A helical minibinder on the sheet of Gp37

The surface this binder covers on Gp37, a protein from Oxalobacteraceae, is mostly the face of a beta sheet, with loops and a short helical turn along its rim. Hydrophobic side chains lie there among serines, threonines, glutamines and a few charged groups. The binder, a 75-residue miniprotein, lays its first helix across this face, while its third helix reaches one edge.

The target sequence, which may be a single domain of the protein: MTRSSVRTVAILDDVVTKLIAEIPDMPAELFPENPAAYRLNHPKGALLLSFPGSQFDALVRSGQNVPAKAGCSRPQARTIGLTITVVLRQLNGRDGAVDALDDVRDALRGFRPSGCRSDLEFVAERFLGEMEGNWQYAVDLVTTVWDGAAAQT

The starting binder: DSMLMMQYLGMLASNEFMLERQLRNPNLSGESRAEARRLLRIVEADMSPIINEGRYDAEAVEEVHREMKAFFAAQ

The predicted pose of the binder on its target:
């Protein structure tokens, strides 16, 4: 069976790969499937990417103005939500957290994962808290794909 | 375990982000809107003890996460 759209995990992997390339001084990885097994082993921190969900545009409106490709169901615009949890082991200082958030923003500004029809868009940066000297922020992003179209590489 | 609490908080925060975004979707059906509001209340209720008291209910957090996956899969 032919796939009708780019796989979500491929998008997540592309974002993780970009973070690894651009921010070599902190590990980046997918948010753990089993949080109880996760351990922060790095002295500076970690970047953890999660996929909380997607929004889909109404197909009926799209179908009136954009003909479906032959042999495929009609594509639908899909907005993919992404969150990067930034965990910092660092000193109690604004400069450490501000620098890490700046690094994430600089790394991903203008980046378009393979198969996405838009660059990543930043939505919010949020402080989540501090627990035992580990500081936690969330960076919320979105991107879009055509869901139901043949994947492009 | 403080690391587990941090992970649950990160999970819940990501859920909160996407639920709030979904609720701003003008095309959301009344049924989906009601369910998104219900889930948002649960997510925020699970976050509050972590933030304010350093405690959590692992079963509650895991349950709302499963409900989140089902909700967005149905969208």
């Amino acid at each position: 069976m032919t796939r009708s759209s780019v796989r979500t995990v491929a998008i997540l992997d592309d974002v993780v790969t970009k973070l690894i390339a651009e921010i070599p001084d902190m590990p980046a990885e997918l948010f753990p499937e089993n949080p109880a097994a996760y351990r922060l082993n790095h002295p500076k921190g970690a970047l953890l990417l999660s996929f909380p969900g997607s929004q889909f545009d109404a197909l009926v409106r799209s179908g009136q103005n954009v003909p479906a490709k032959a042999g495929c169901s009609r594509p639908q615009a899909r907005t993919i939500g992404l969150t990067i949890t930034v965990v910092l082991r660092q000193l109690n200082g604004r400069d450490g957290a501000v620098d890490a958030l700046d690094d994430v923003r600089d790394a991903l500004r203008g980046f378009r994962p393979s198969g996405c029809r838009s660059d990543l868009e930043f939505v919010a940066e949020r402080f989540l808290g501090e627990m035992e000297g580990n500081w936690q922020y969330a960076v919320d992003l979105v991107t879009t794909v055509w869901d139901g179209a043949a994947a492009q590489t | 375990d403080s690391m587990l609490m941090m992970q649950y908080l990160g999970m819940l925060a990501s859920n909160e982000f996407m639920l709030e975004r979904q609720l701003r979707n003008p095309n959301l059906s009344g049924e989906s809107r009601a369910e998104a509001r219900r889930l948002l209340r649960i997510v925020e209720a699970d976050m509050s003890p972590i933030i304010n008291e350093g405690r959590y209910d692992a079963e509650a957090v895991e349950e709302v996460h499963r409900e989140m996956k089902a909700f967005f899969a149905a969208q």

Nothing here is measured: the structures are predictions, and every change in binding is a computational model's judgment of them. Each mutant is made from the best design so far and compared with it.

The first mutant combines M11I and Q22A, and the model finds it much less likely to bind. In the starting binder, Met11 rests against the target's Phe31 and Gln22 forms a hydrogen bond with the target's Gln55. The mutant cannot be placed on the target with confidence. Isoleucine is shorter and stiffer than methionine, and alanine has no side-chain group for hydrogen bonding, so either change could be responsible. Neither is kept.

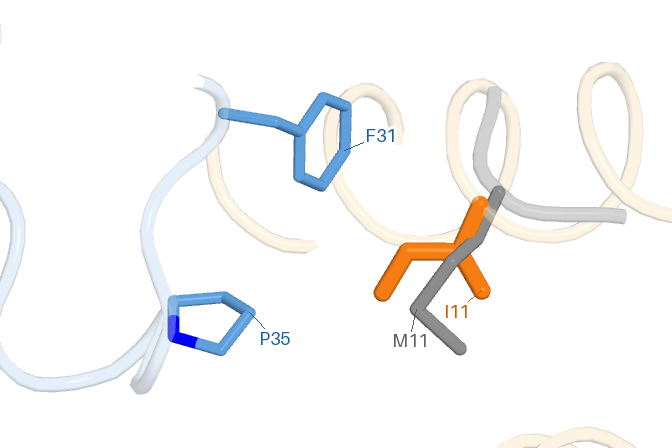
M11I beside the target's Phe31 and Pro35, with the old side chain in gray, the new one in orange and target residues in blue. Only one of the repeated predictions is pictured each time, with dashes for its possible hydrogen bonds; only those that persist from model to model count as bonds in the text.

M5Q, near the start of the binder's first helix, is favored by the calculation. Met5 lies against the target's Met131, and Gln5 does the same, so the contacts do not explain the gain. One possibility is that this spot is partly exposed, suiting a side chain of similar length with a polar tip. This mutant becomes the best design so far, and Gln5 is carried forward.

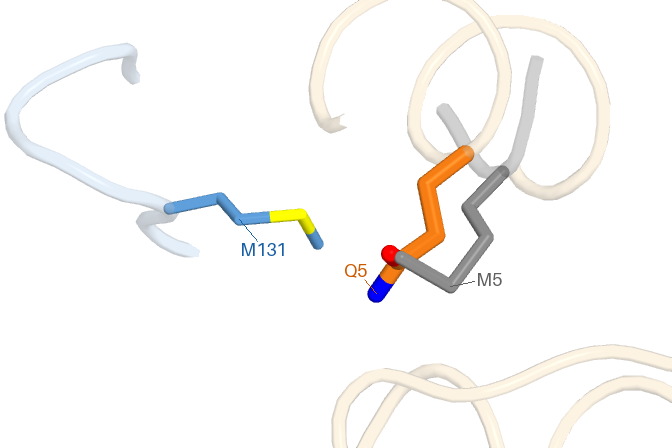
M5Q with the target's Met131.

K69R, in the third helix, is predicted to weaken binding. Neither the lysine nor the arginine makes a lasting contact with the target, and both are positively charged. The interface offers no explanation, and the binder keeps Lys69.

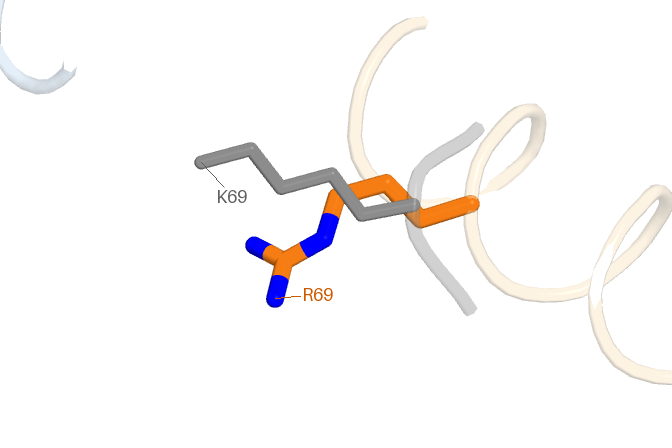
K69R, with no target residue near enough to be drawn.

One turn earlier in that helix, H65R is strongly disfavored by the calculation. The binder's His65 has no consistent partner on the target, while Arg65 just grazes the target's Glu33. Opposite charges might seem a good match, but no salt bridge appears, and so faint a contact does not account for the large loss. His65 stays.

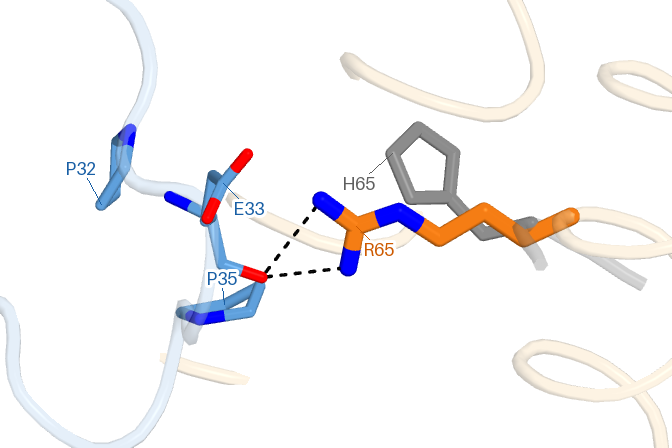
H65R near the target's Pro32, Glu33 and Pro35.

With S14D, the binder is far less likely to bind, by the model. Its Ser14 sits midway along the first helix, against Thr83 in the target's sheet. With aspartate there, no reliable bound arrangement emerges. A likely reason is that this close approach leaves little room for a larger, charged group, which would have to give up surrounding water to fit. The change is dropped.

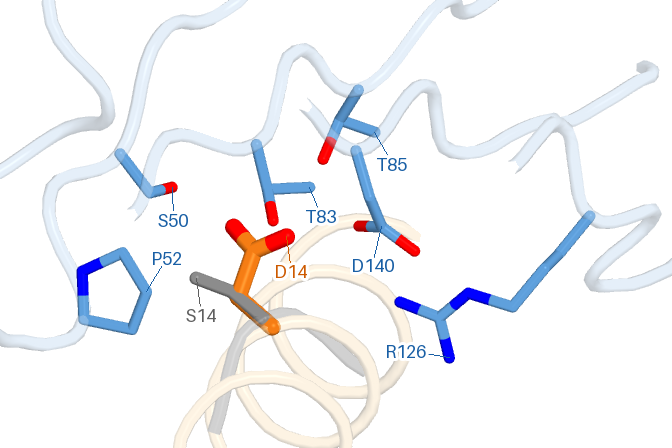
S14D, overlaid on the earlier design's pose, with the target's Ser50, Pro52, Thr83, Thr85, Arg126 and Asp140.

L4F is predicted to weaken binding sharply. The binder's Leu4 nestles against Pro35 and Ala36 in the target's short helical turn, and with phenylalanine the model cannot settle on a position for the binder. Both side chains are hydrophobic, which points to shape: a broad, rigid ring may not sit where leucine's branched tip does. Leu4 is retained.

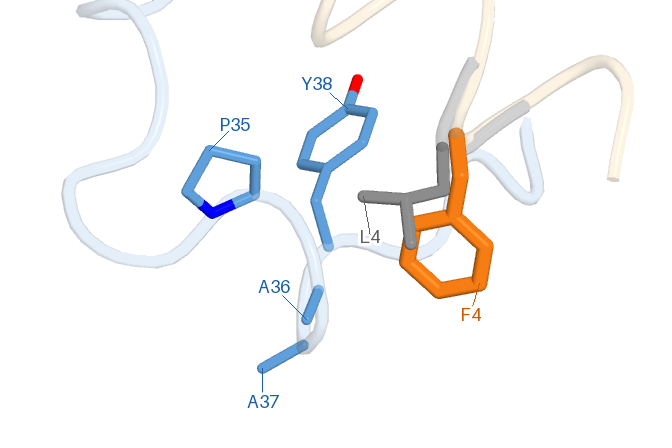
L4F, overlaid on the earlier design's pose, with the target's Pro35, Ala36, Ala37 and Tyr38.

The calculation strongly disfavors S14K. The binder's serine, which touches the target's Thr83, gives way to a long, positive side chain, and the predicted complex becomes uncertain. Since both charges fare badly here, the position probably needs something small and neutral. Ser14 remains.

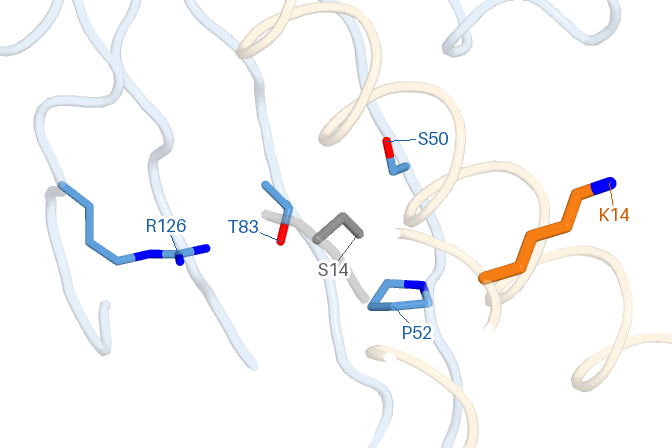
S14K, overlaid on the earlier design's pose, with the target's Ser50, Pro52, Thr83 and Arg126.

L9I makes the binder less likely to bind, by the model. Leu9 and Ile9 both lean on the target's Leu128, and the binder's Gln7 even picks up a contact with the target's Pro32, so no lost contact explains the result. Isoleucine branches right next to the backbone, which may suit the helix less well or alter the fit against Leu128. The leucine is kept.

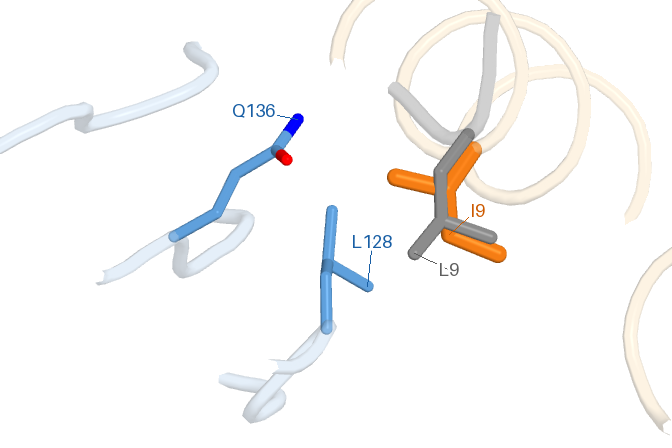
L9I with the target's Leu128 and Gln136.

For E16F, the prediction is much weaker binding. The binder's Glu16 forms a salt bridge with the target's Arg126, and phenylalanine has no charge with which to replace it. The mutant has no dependable placement on the target, suggesting that the charge pair helps hold the helix in position. Glu16 is left in place.

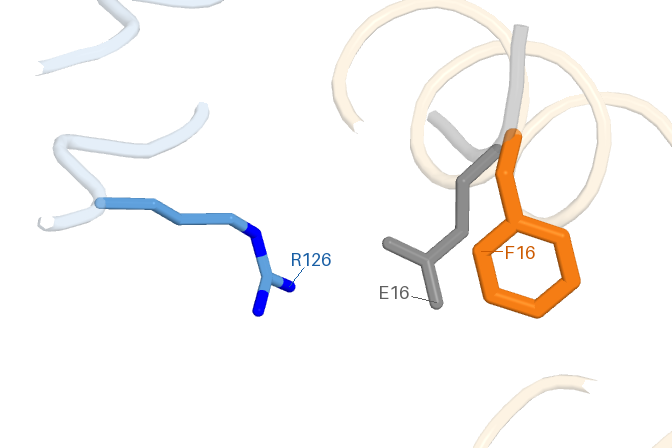
E16F with the target's Arg126.

L9Y is heavily disfavored by the calculation. Where the binder's Leu9 meets the target's Leu128, tyrosine introduces a bulky ring with a polar hydroxyl, and the model loses confidence in how the proteins meet. Together with the isoleucine result, this suggests that the site prefers leucine's particular shape. Leu9 stays.

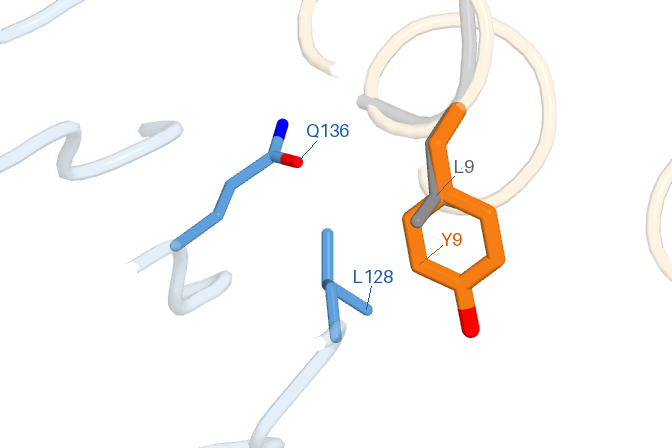
L9Y, overlaid on the earlier design's pose, with the target's Leu128 and Gln136.

The M6H mutant is much less likely to bind, according to the model. The binder's Met6 fits among the target's Val87, Met131, Asn134 and Gln136, with a backbone-mediated hydrogen bond to Gln136. With histidine, no convincing complex is predicted. A flexible, hydrophobic methionine can mold itself to such a hollow, whereas a short, polar ring probably cannot. The change is discarded.

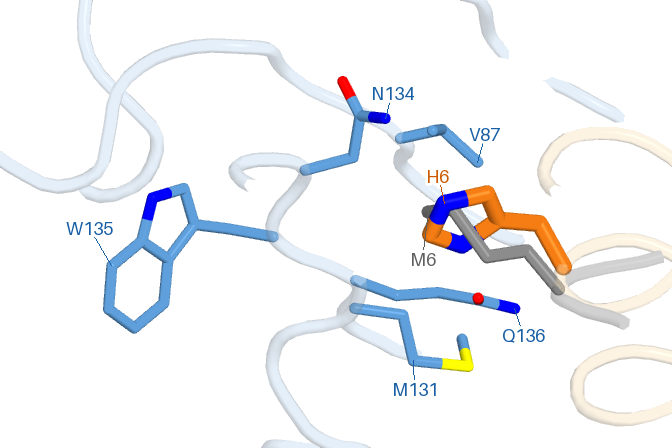
M6H among the target's Val87, Met131, Asn134, Trp135 and Gln136.

Q7M and R21L together are predicted to strengthen binding greatly. The binder's Gln7 touches the target's Phe31, Pro35 and Tyr38; Met7 keeps these and also reaches Pro32 and Leu48. That hydrophobic cluster looks like a natural home for methionine. Toward the other end of the helix, Arg21 hydrogen bonds to the target's Gln55 and lies against it and Val142, whereas Leu21 only brushes Gln55, Thr79 and Val142. The binder's Met18 also loses touch with the target's Gly81.

The contacts make Met7 a plausible source of the gain, but neither change is tested alone, so the credit belongs to the pair. Both join Gln5 in the new best design so far.

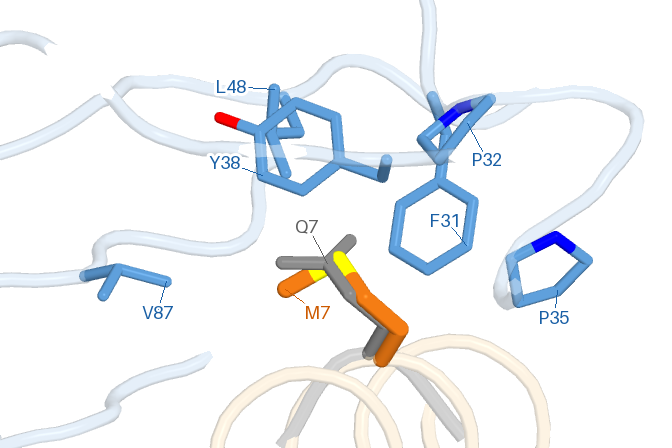
Q7M among the target's Phe31, Pro32, Pro35, Tyr38, Leu48 and Val87.

L4F, tried on this updated binder, is strongly disfavored by the calculation. This time there is a predicted complex to inspect: Phe4 keeps Leu4's contact with the target's Ala36 but loses Pro35. The binder's Met6 also parts from the target's Val87, and its Phe72 from Gly53. A new hydrogen bond from the binder's Ser14 to the target's Ser50, and contact between its Leu21 and the target's Val142, do not compensate. The ring seems to shift the whole binder, and Leu4 is kept again.

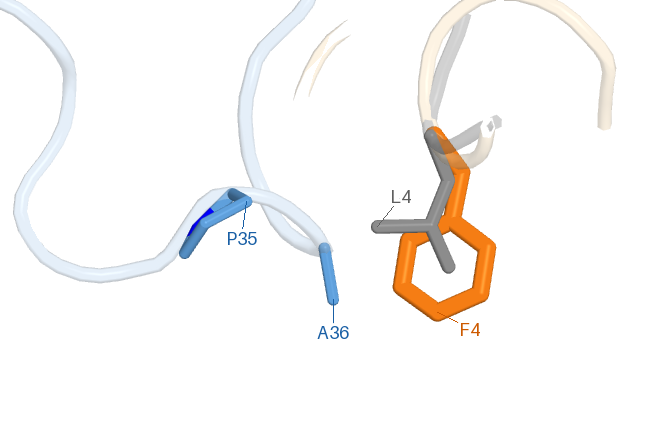
L4F with the target's Pro35 and Ala36.

Pairing G10I with Q22L leaves the binder far less likely to bind, by the model. Its Gly10 hovers over the target's Phe31, Thr85, Leu128 and Gln136, and Ile10 presses on Phe31 and Thr85. The binder's Gln22 only skims the target's Ser54 and Gln55 here, and Leu22 skims just Gln55. Although the binder's Leu21 gains contact with the target's Val142, its Met6 loses Met131, Asn134 and the hydrogen bond to Gln136. Isoleucine may be propping the helix away from the sheet, though Leu22 could share the blame. Neither change is adopted.

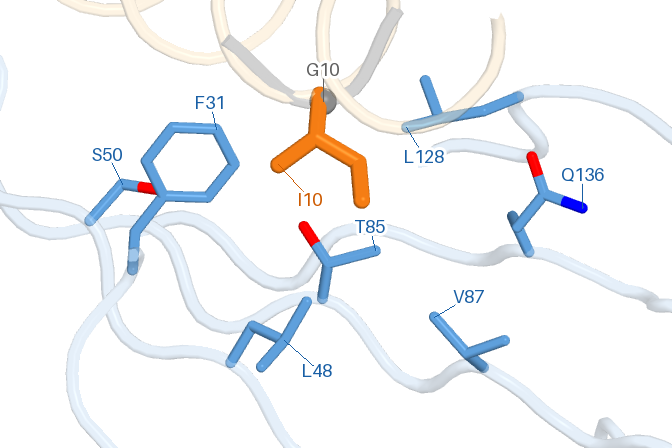
G10I with the target's Phe31, Leu48, Ser50, Thr85, Val87, Leu128 and Gln136.

A13L brings a large predicted loss of binding. The binder's Ala13 touches the target's Leu128 and makes a backbone hydrogen bond with Arg126. Leu13 keeps the hydrophobic contact but loses that bond, while the binder's Asn25 gains one to the backbone of the target's Phe56. The larger side chain probably prevents the helix from approaching Arg126 closely enough. Ala13 is retained.

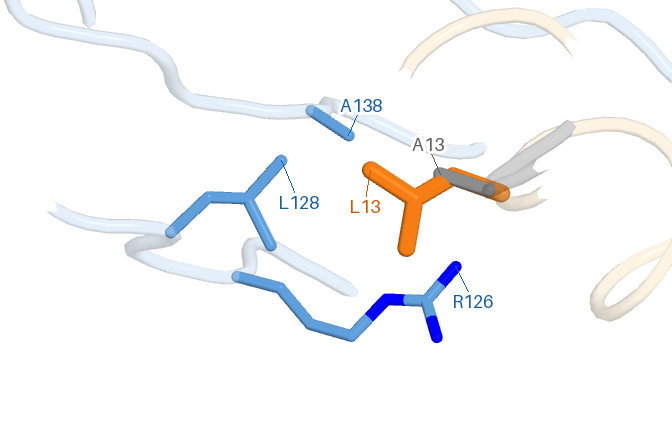
A13L with the target's Arg126, Leu128 and Ala138.

M68H, in the third helix, is predicted to strengthen binding. The binder's Met68 has no regular contact with the target, but His68 hydrogen bonds to the backbone of the target's Pro52. A histidine ring can donate a hydrogen to a backbone carbonyl, which methionine's side chain cannot. The binder's Gln22 and the backbone of its Leu21 also gain hydrogen bonds with the target's Gln55, so the new link may help seat this end of the interface. His68 is carried forward.

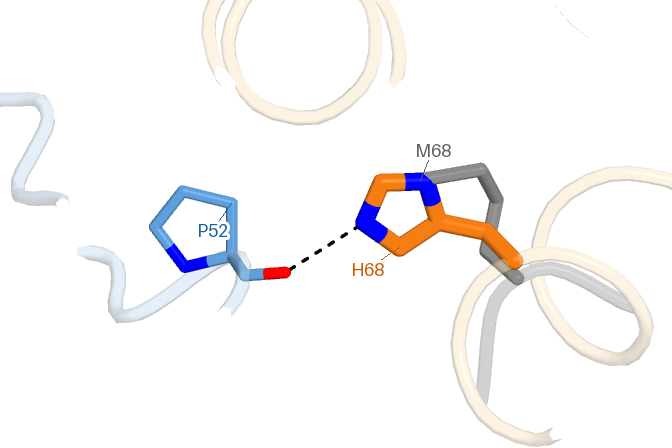
M68H with the target's Pro52.

The best design overall carries M5Q, Q7M, R21L and M68H. By the model, it is much more likely to bind than the starting design, and its interface is predicted with confidence.

Its sequence: DSMLQMMYLGMLASNEFMLELQLRNPNLSGESRAEARRLLRIVEADMSPIINEGRYDAEAVEEVHREHKAFFAAQ

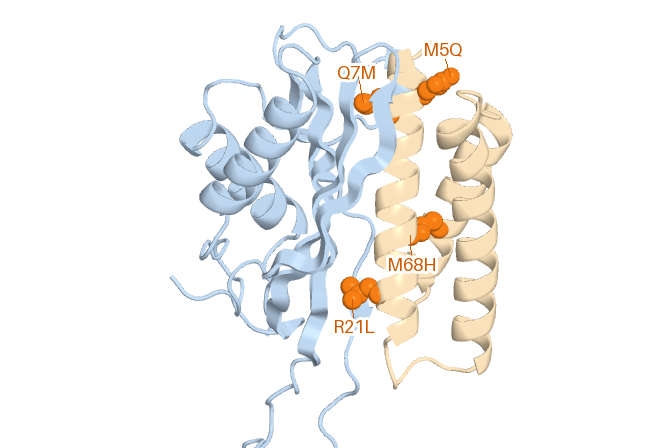
The whole final complex, with the target in pale blue, the binder in pale orange and side chains that differ from the start as orange spheres.

On this target, the predictions favor a helix that lies close to the sheet, held by well-fitted hydrophobic side chains. The binder's Leu4 meets the target's Pro35 and Ala36, its Met6 fills the hollow by Val87 and Met131, and its Leu9 meets Leu128. Its Met7, favored together with Leu21, occupies the cluster around the target's Phe31 and Tyr38. The binder's Met11, Phe17, Met18 and Phe72 add packing, though none is tested alone.

Polar groups are favored at particular spots: Glu16 opposite the target's Arg126, His68 at the backbone of the target's Pro52, and Gln5 beside the target's Met131. Along the helix face nearest the sheet, the predictions favor the binder's small Ala13 and Ser14, and probably Gly10. They argue against bulk or charge there, against rings at binder positions 4, 6, 9 and 16, against isoleucine at 9, and, for reasons the contacts leave open, against arginine at 65 or 69.